Biochemist: What is the target, and where does the binder sit?

Structural biologist: It is Elongin-B, a ubiquitin-like protein that partners Elongin-C. The site covers a strand edge, the adjoining sheet face, and nearby helix and loop residues. Every structure and outcome we discuss is computed, not measured.

Biochemist: The target sequence is: MDVFLMIRRHKTTIFADAKETTTVHEVKKMVEGILKKAPEDQQLFKLTKDQPILMDDSKQLSDYGYTHSTARAQLPEAIGLAFREGSSEEFEPLEITPVSTPPDLPDVMKGDSTNSQSNMDSSDK

The starting 75-residue minibinder is: SLNIRLNRPERLMRNMYIDEFEKIRPYVKPGEPEVVYAGGFVFEFYNDGTVIVFDKYGRPERLTIDELRRILAAQ

The predicted pose of the binder on its target:
């Protein structure tokens, strides 16, 4: 059964179709073909309302709830993606912009202050 | 011009993505496009409504979002 995916990292989205029985490692091979990053330098995440779930290479997409009924072409399911720059480097944090909420909320939202923040405007003057 | 051909599932996913992109478009910084890989093409979606589409040889074509919607709808 076909599943339809959005593989997302930073400002990049890859639309892919796979099978419910496709393994996480096989998805990494698809990403390697497109973005030229080796599977061992990739992390794939199931996105949840809480913490993202790091996906195990040996598991199937269906093991994480990616099925033909949930990952449809008109409503594909997201998979988070993070890289590292080789086996001696740490993985970058998972960041996807701007799929869920605006990443850079103004200080006004945070502090209830008037809009008196001037940090970026002073660089243009 | 490029001959942008996507299969039916890819067209449906692309139409959904365009609707999502329009919601976030005010927050997309100039010169920092959203990048989409689909059907052997690369699409760069810009804040100003420009879409640059690259084929498998890296040959670019500049479109508007409305032009892209029309191309996909005609398939």
């Amino acid at each position: 059964m076909d599943v339809f995916l959005m593989i997302r990292r930073h400002k990049t989205t890859i639309f892919a179709d796979a099978k419910e029985t496709t393994t996480v490692h096989e998805v990494k091979k698809m990403v390697e073909g497109i973005l030229k990053k080796a599977p061992e330098d990739q992390q794939l995440f199931k996105l949840t309302k809480d913490q993202p779930i790091l996906m195990d290479d040996s598991k199937q997409l269906s093991d994480y709830g990616y099925t033909h009924s949930t990952a449809r072409a008109q409503l594909p399911e997201a998979i988070g993606l993070a890289f590292r720059e080789g086996s001696s480097e740490e993985f970058e944090p998972l960041e996807i912009t701007p799929v869920s909420t605006p990443p850079d909320l103004p200080d006004v939202m945070k502090g209830d202050s008037t809009n008196s923040q001037s940090n970026m405007d002073s660089s243009d003057k | 011009s490029l001959n942008i051909r996507l299969n039916r599932p890819e067209r449906l996913m692309r139409n959904m993505y365009i609707d999502e992109f329009e919601k976030i478009r005010p927050y997309v910084k100039p010169g920092e496009p959203e990048v989409v890989y689909a059907g052997g093409f690369v699409f760069e979606f810009y804040n100003d409504g420009t879409v640059i589409v690259f084929d498998k040889y890296g040959r670019p074509e500049r479109l508007t979002i409305d032009e892209l919607r029309r191309i996909l709808a005609a398939q």

Each mutant is made from, and compared with, the best design so far, the incumbent. We begin with Ile24Phe, in the binder's first helix, and Pro33Arg, in a loop. Ile24 rests on target Pro98, while Pro33 grazes target Lys11.

Structural biologist: The calculation disfavors this mutant. Phe24 lies against target Val99, Pro102 and Pro103 instead, and Arg33 stays marginal. The ring may fit poorly by target Pro98, though either mutation could be responsible.

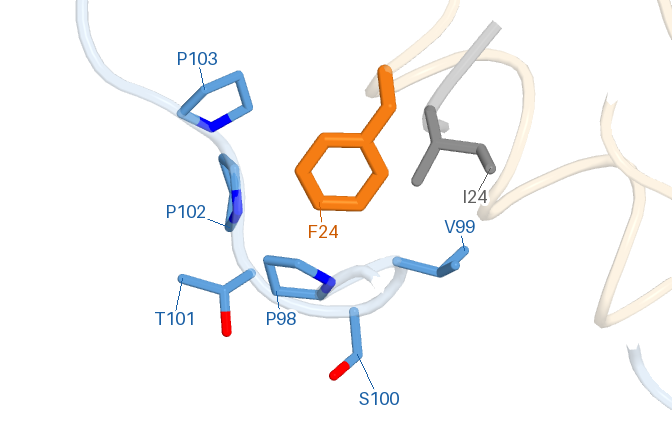
Ile24Phe beside target Pro98 to Pro103, with the old side chain gray, the new one orange and target residues blue. Each close-up shows one of several predicted models, with close polar atoms joined by dashes; a bond that most other predictions lack is treated as absent in the text.

Biochemist: What about Met13Phe, Met16Val and Pro33Val? On the helix, Met13 touches target Phe4, Phe15, Ala73 and Pro76, and Met16 touches target Met6 and Pro76.

Structural biologist: That combination is disfavored. The binder shifts, with Phe13 keeping only target Phe15 and Val16 only target Met6. Flexible methionines probably follow this hydrophobic surface better than these stiffer replacements.

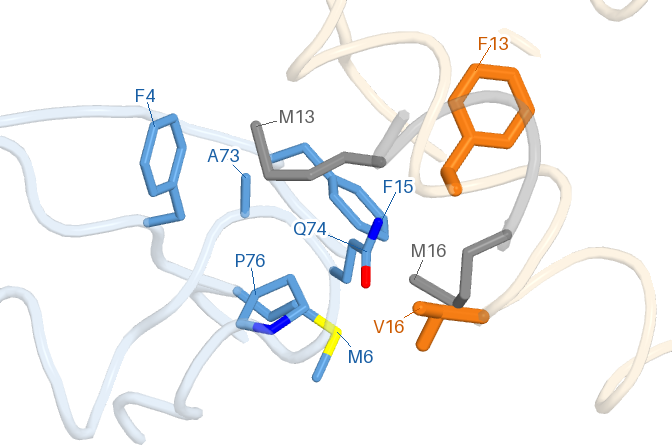
Met16Val and Met13Phe among target Phe4, Met6, Phe15, Ala73 and Pro76.

Biochemist: And Glu32Gln with Pro33Glu, both in the loop? Glu32 lies against target Lys11 and makes a backbone hydrogen bond to it.

Structural biologist: The incumbent is favored over them. Gln32 still touches the lysine but loses the hydrogen bond, a plausible cost, and Glu33 hardly reaches it despite the complementary charge.

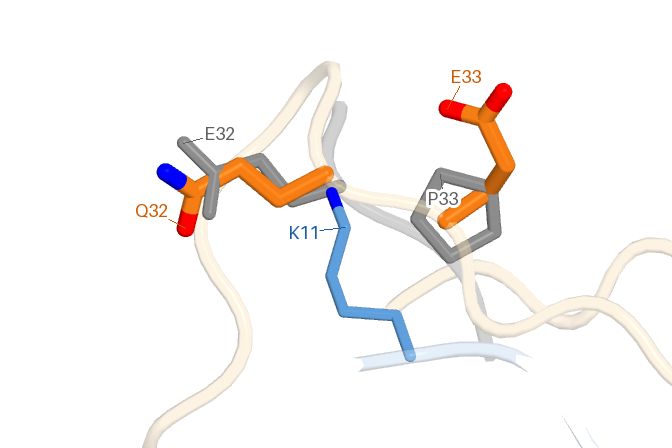
Glu32Gln and Pro33Glu next to target Lys11.

Biochemist: Take Tyr17Ala, Glu34Arg and Val35Ile. Helix residue Tyr17 touches target Phe15. On the binder's first strand, Glu34 forms a salt bridge with target Lys11, and Val35 pairs with the backbone of target Lys11 and Thr13.

Structural biologist: These are strongly disfavored. Ala17 and Ile35 keep the same partners, but Arg34 puts a positive charge beside the lysine. Attraction turned into repulsion is the likeliest cause.

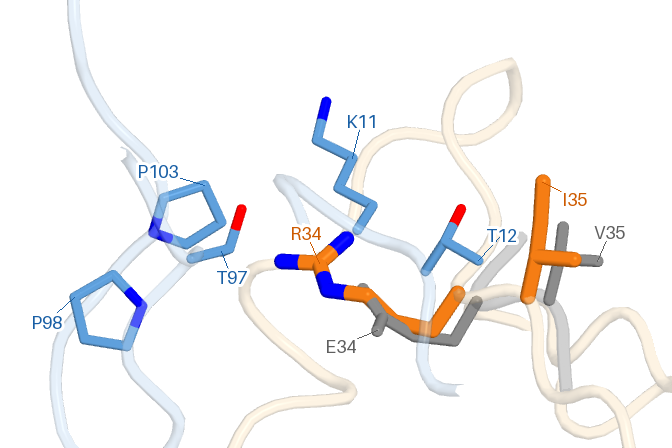
Glu34Arg and Val35Ile near target Lys11, Thr12, Thr97 and Pro98.

Biochemist: How do Leu12Ser and Arg14Asp fare? In the helix, Leu12 brushes target Ala73 and Gln74, and Arg14 leans on target Phe15.

Structural biologist: The calculation has no real preference, so the incumbent stays. Neither new residue holds a steady contact. The binder shifts, Pro9 leaves target Phe4, and Met16 trades target Met6 and Pro76 for Leu75. Neither old side chain seems essential.

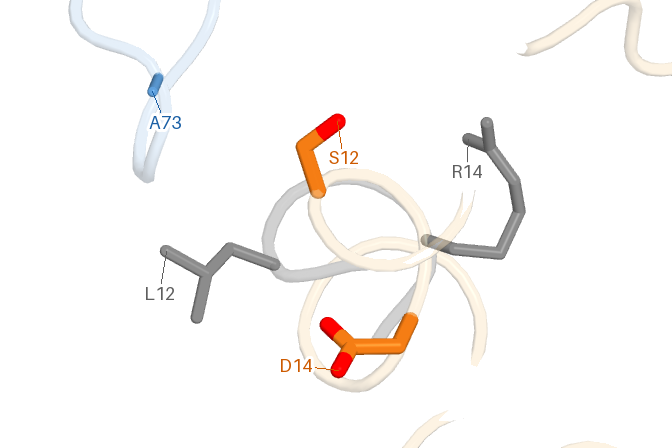
Leu12Ser and Arg14Asp near target Ala73, with the old binder laid onto the new pose.

Biochemist: Now Met13Gln, Ile24Thr and Tyr37Gly. We know the two helix sites. Strand residue Tyr37 nestles against target Thr12, Ile14, Ile34 and Leu35, and pairs with the backbone of target Thr13 and Phe15.

Structural biologist: The calculation disfavors them heavily. Gly37 keeps the backbone pairing but none of the packing. Gln13 and Thr24 gain hydrogen bonds to the target backbone at Ala73 and Val99, while binder Met16 and Glu32 lose packing. Stripping the ring from a hydrophobic patch probably contributes.

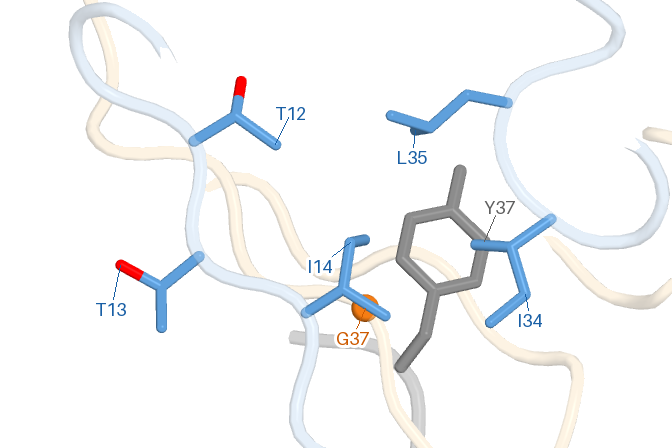
Tyr37Gly against target Thr12, Thr13, Ile14, Ile34 and Leu35.

Biochemist: What of Tyr17Met, Ile24Met and Glu34Phe, where the old residues meet target Phe15, Pro98 and Lys11, respectively?

Structural biologist: This mutant is disfavored. In a shifted pose, Met17 keeps target Phe15 and Met24 moves to target Val99. Phe34 touches the lysine but cannot form a salt bridge, and binder Glu10 comes close to target Asp17. Both electrostatic changes may hurt.

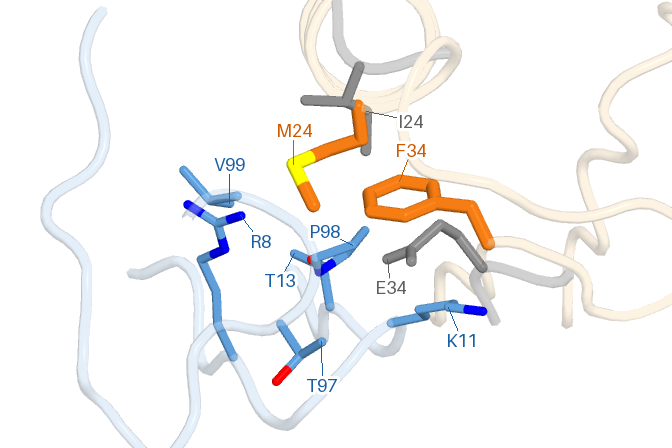
Glu34Phe and Ile24Met near target Lys11, Pro98 and Val99, with the old binder laid onto the new pose.

Biochemist: Consider Met13Val, Met16Leu and Tyr37Met. Both methionines reach target Pro76, and the tyrosine covers the patch around target Ile14.

Structural biologist: The calculation favors the incumbent. Val13 retains only target Phe15, Leu16 only target Pro76, and Met37 misses target Ile34. Binder Pro9 also leaves target Phe4. Hydrophobicity alone seems insufficient without the reach and shape.

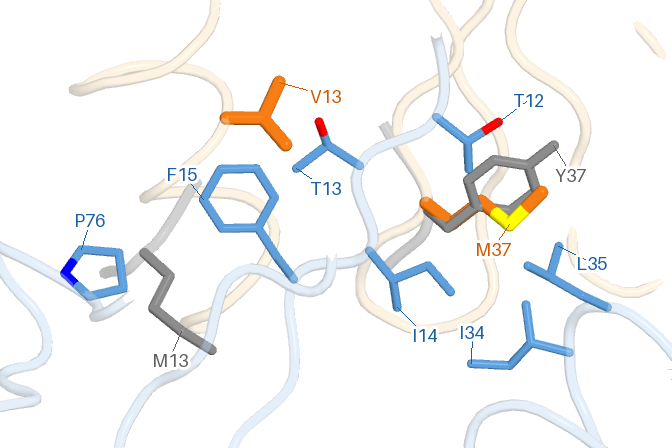
Tyr37Met and Met13Val with target Ile14, Phe15, Ile34, Leu35 and Pro76.

Biochemist: And Glu10Gln with Ala38Asn? Helix residue Glu10 has no lasting target contact, and strand residue Ala38 touches target Phe15.

Structural biologist: This pair is favored and becomes the incumbent. Gln10 remains free and Asn38 touches the same ring, so contacts don't explain the gain. Removing a negative charge in the vicinity of target Asp17 might help, but neither mutation is tested alone.

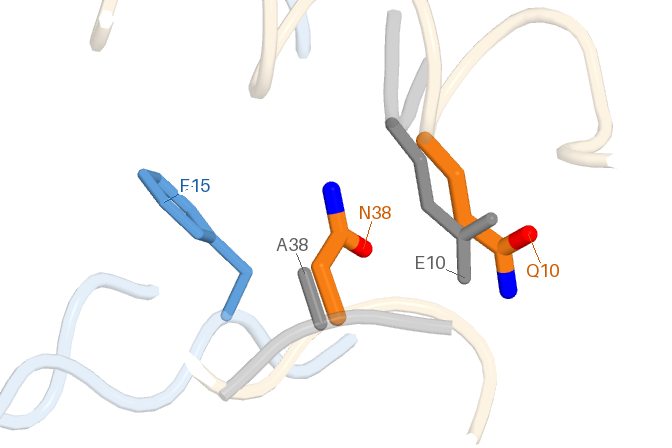
Ala38Asn and Glu10Gln with target Phe15.

Biochemist: What happens with Val28Ile and Glu34Gly? Loop residue Val28 skims target Lys11, the salt-bridge partner of Glu34.

Structural biologist: They are disfavored by a wide margin. No reliable pose emerges, so new contacts can't be read. Glycine removes the charge and tends to loosen strands, either of which could matter.

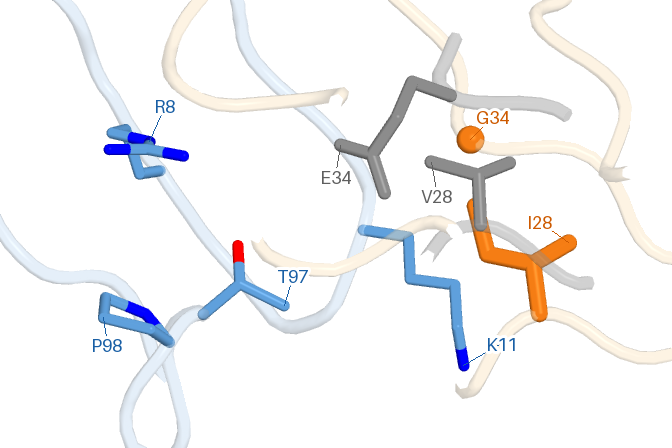
Glu34Gly and Val28Ile with target Arg8, Lys11, Thr97 and Pro98.

Biochemist: Next come Pro9Lys, Arg14Leu and Val35Ile. Helix residue Pro9 touches target Phe4, Arg14 now only grazes target Phe15, and Val35 pairs with the target strand.

Structural biologist: The calculation favors this mutant, and all three mutations carry forward. Lys9 reaches target Ala73 as well as Phe4, Leu14 has no steady partner, and Ile35 keeps the backbone bonds, although Met16 loses target Met6. Lysine's long chain may add useful packing, but the credit can't be divided.

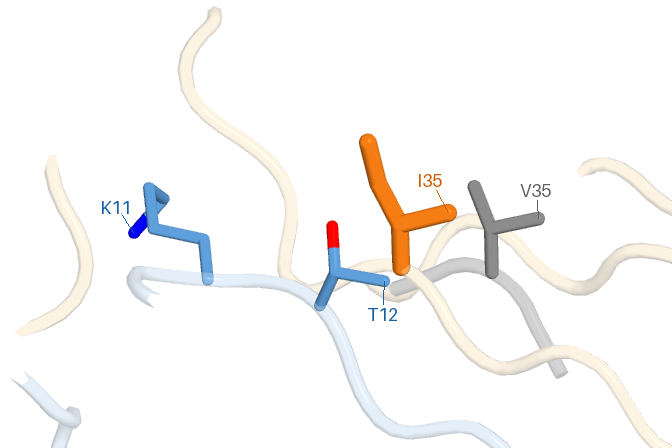
Val35Ile beside target Lys11 and Thr12.

Biochemist: How about Leu12Ile and Glu34His? Leu12 now sits on target Ala73, and Glu34 still bridges to target Lys11.

Structural biologist: They are neither favored nor disfavored, and aren't kept. Ile12 adds target Gln74, and His34 touches target Lys11 and Thr97. Binder Glu32 takes over the salt bridge, which may be why losing Glu34 is tolerated here.

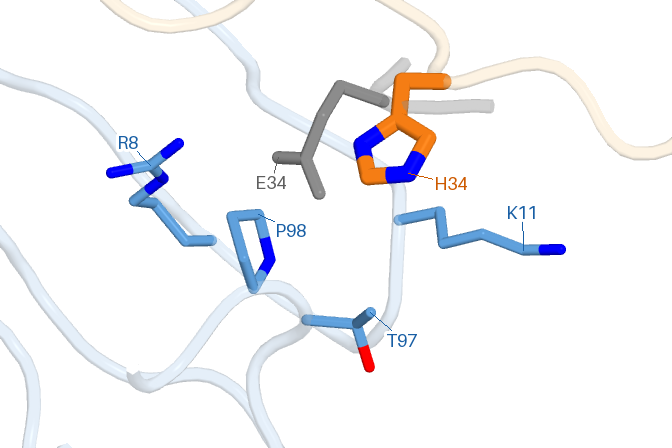
Glu34His among target Arg8, Lys11, Thr97 and Pro98.

Biochemist: And Val36Tyr with Asn38Phe? Both old residues lie on the strand, against target Phe15.

Structural biologist: The calculation strongly disfavors them. Both rings touch target Phe15, and Tyr36 adds target Thr13, but the binder moves. Lys9 and Leu12 lose their packing, while Tyr17 reaches target Ala73 and Pro76. The added bulk probably displaces the helix.

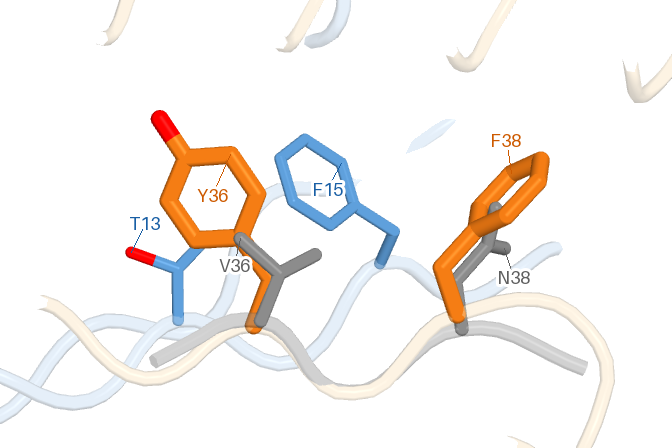
Val36Tyr and Asn38Phe by target Thr13 and Phe15.

Biochemist: Back on the helix, what do Met16Phe and Glu20Met do? Met16 now touches target Phe15 and Pro76. Glu20, originally bridged to target Arg8, has no steady contact in this incumbent.

Structural biologist: It is roughly a tie, so the incumbent stands. Phe16 spreads over target Met6, Gln74, Leu75 and Pro76, Met20 brushes target Met6, and Met13 gains a backbone bond to target Ala73. The position seems to have room for a ring, though the extra contacts bring no evident gain.

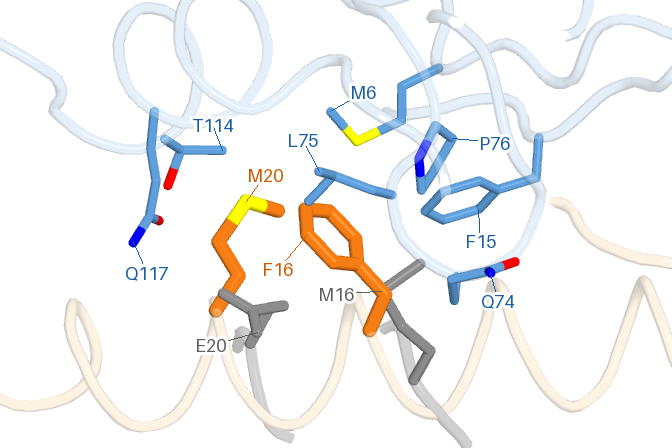
Met16Phe and Glu20Met near target Met6, Phe15, Gln74, Leu75 and Pro76.

Biochemist: Take Met13Trp, Lys23Leu and Pro33Glu. Met13 spans target Phe4, Phe15, Ala73 and Pro76, helix residue Lys23 has no regular partner, and Pro33 grazes target Lys11.

Structural biologist: That set is disfavored. Trp13 keeps most of the packing and hydrogen-bonds to the backbone of target Ala73, while Leu23 and Glu33 add nothing. Binder Glu20 and Glu32 gain salt bridges to target Arg8 and Lys11, but that lysine loses its bridge to Glu34 and its backbone bond with Glu32. This rearrangement may be the cost.

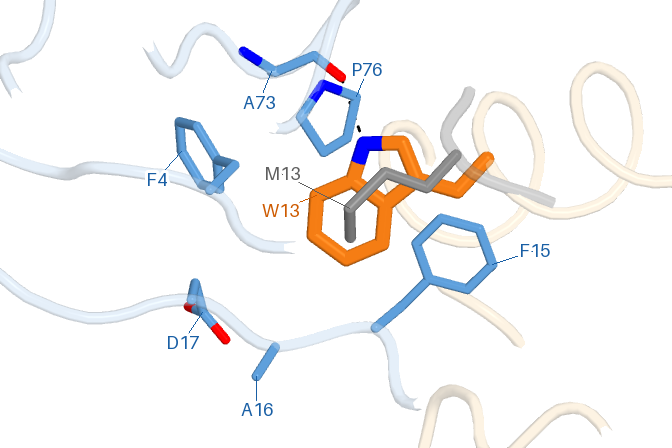
Met13Trp among target Phe4, Phe15, Ala73 and Pro76.

Biochemist: What about Tyr27Met and Asn38Asp? Tyr27, on the helix, makes no stable contact, and Asn38 touches target Phe15.

Structural biologist: The calculation is about indifferent, and neither is adopted. Met27 finds target Pro98, and Asp38 stays on target Phe15. The amide at binder position 38 appears dispensable.

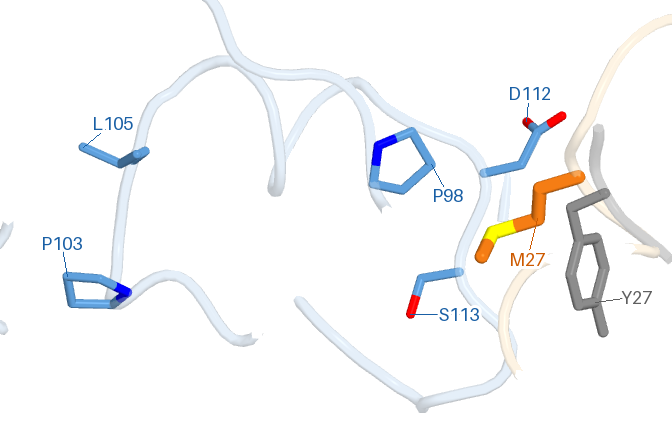
Tyr27Met near target Pro98, Pro103 and Leu105.

Biochemist: And Ile35Val with Asn38Val? Ile35 pairs with target Lys11 and Thr13, and Asn38 again starts on target Phe15.

Structural biologist: Neither design is clearly favored, so the incumbent remains. Both valines preserve those contacts. Backbone pairing probably matters more at binder position 35 than one methyl group does.

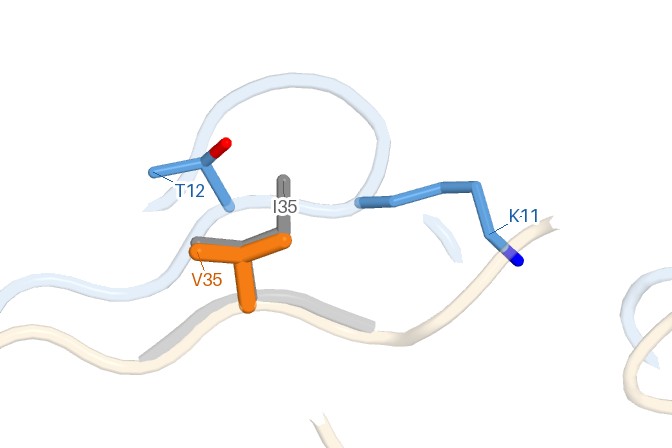
Ile35Val beside target Lys11 and Thr12.

Biochemist: How do Tyr27Trp and Tyr37Gln compare? The first tyrosine has no steady partner, while the second covers target Thr12, Ile14, Ile34 and Leu35.

Structural biologist: The calculation disfavors the pair. Trp27 finds no lasting contact. Gln37 keeps the backbone bonds but loses target Thr12 and Leu35, suggesting that a smaller, polar side chain covers this patch poorly.

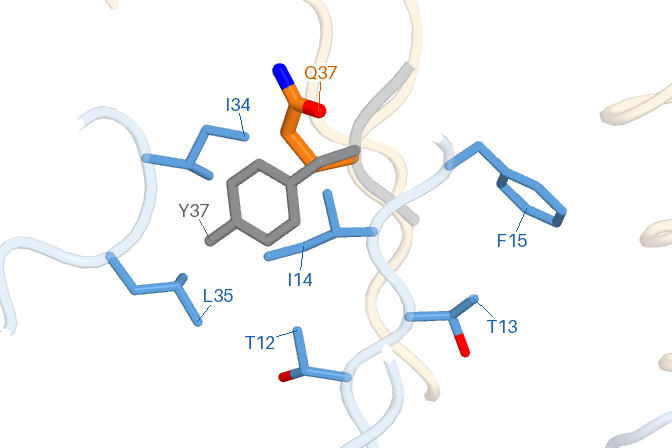
Tyr37Gln against target Thr12, Ile14, Ile34 and Leu35.

Biochemist: Consider Glu32Met, Glu34Lys and Ile35Met. All three old residues engage target Lys11, through backbone bonds or the salt bridge.

Structural biologist: They are sharply disfavored, with no trustworthy pose to inspect. Removing both acids and adding a positive charge would be expected to repel that lysine.

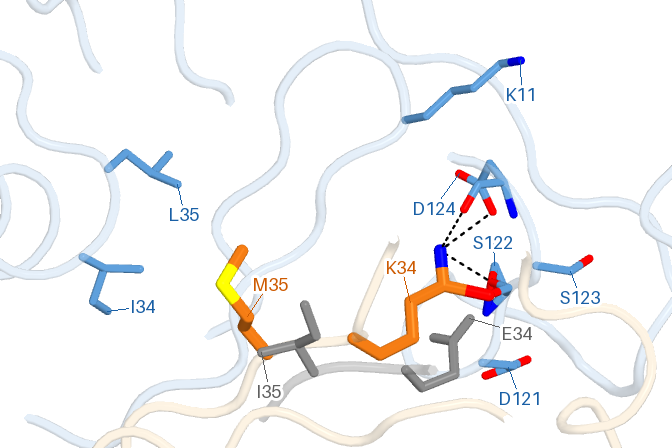
Glu34Lys and Ile35Met with target Lys11, Ile34 and Leu35.

Biochemist: Which design is best overall, then?

Structural biologist: The one carrying Pro9Lys, Glu10Gln, Arg14Leu, Val35Ile and Ala38Asn. It is strongly favored over the start, and its interface is predicted with confidence.

Its sequence is: SLNIRLNRKQRLMLNMYIDEFEKIRPYVKPGEPEIVYNGGFVFEFYNDGTVIVFDKYGRPERLTIDELRRILAAQ

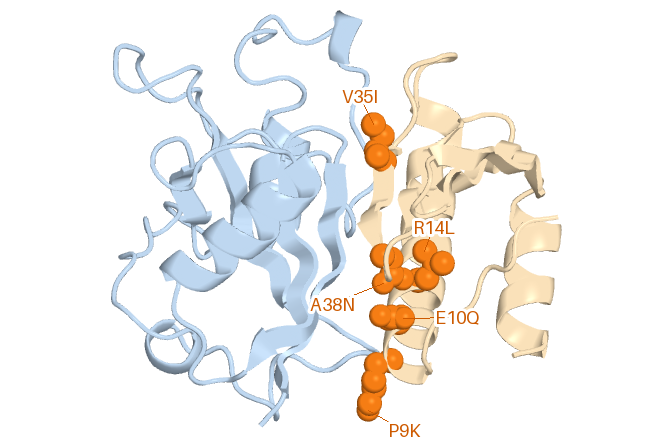
The final complex, with the target pale blue, the binder pale orange and side chains that differ from the start as orange spheres.

Biochemist: So what does this target want from a binder?

Structural biologist: The mutations come in groups, so single-position lessons are inferences. The predictions favor a strand that pairs with target Lys11, Thr13 and Phe15 through the backbone of binder positions 35 and 37, with valine or isoleucine at 35 and tyrosine at 37 covering the hydrophobic patch. They favor an acid facing target Lys11, usually Glu34, supported by Glu32 and its backbone bond.

On the helix, they favor flexible Met13 among target Phe4, Phe15, Ala73 and Pro76, flanked by Lys9, Tyr17 and a large hydrophobic residue at 16. Binder positions 12 and 14 are more forgiving, and 38 accepts several small side chains. They disfavor mutants with a positive charge or glycine at 34, a replacement for Met13, a smaller residue at 37, or aromatic rings at both 36 and 38.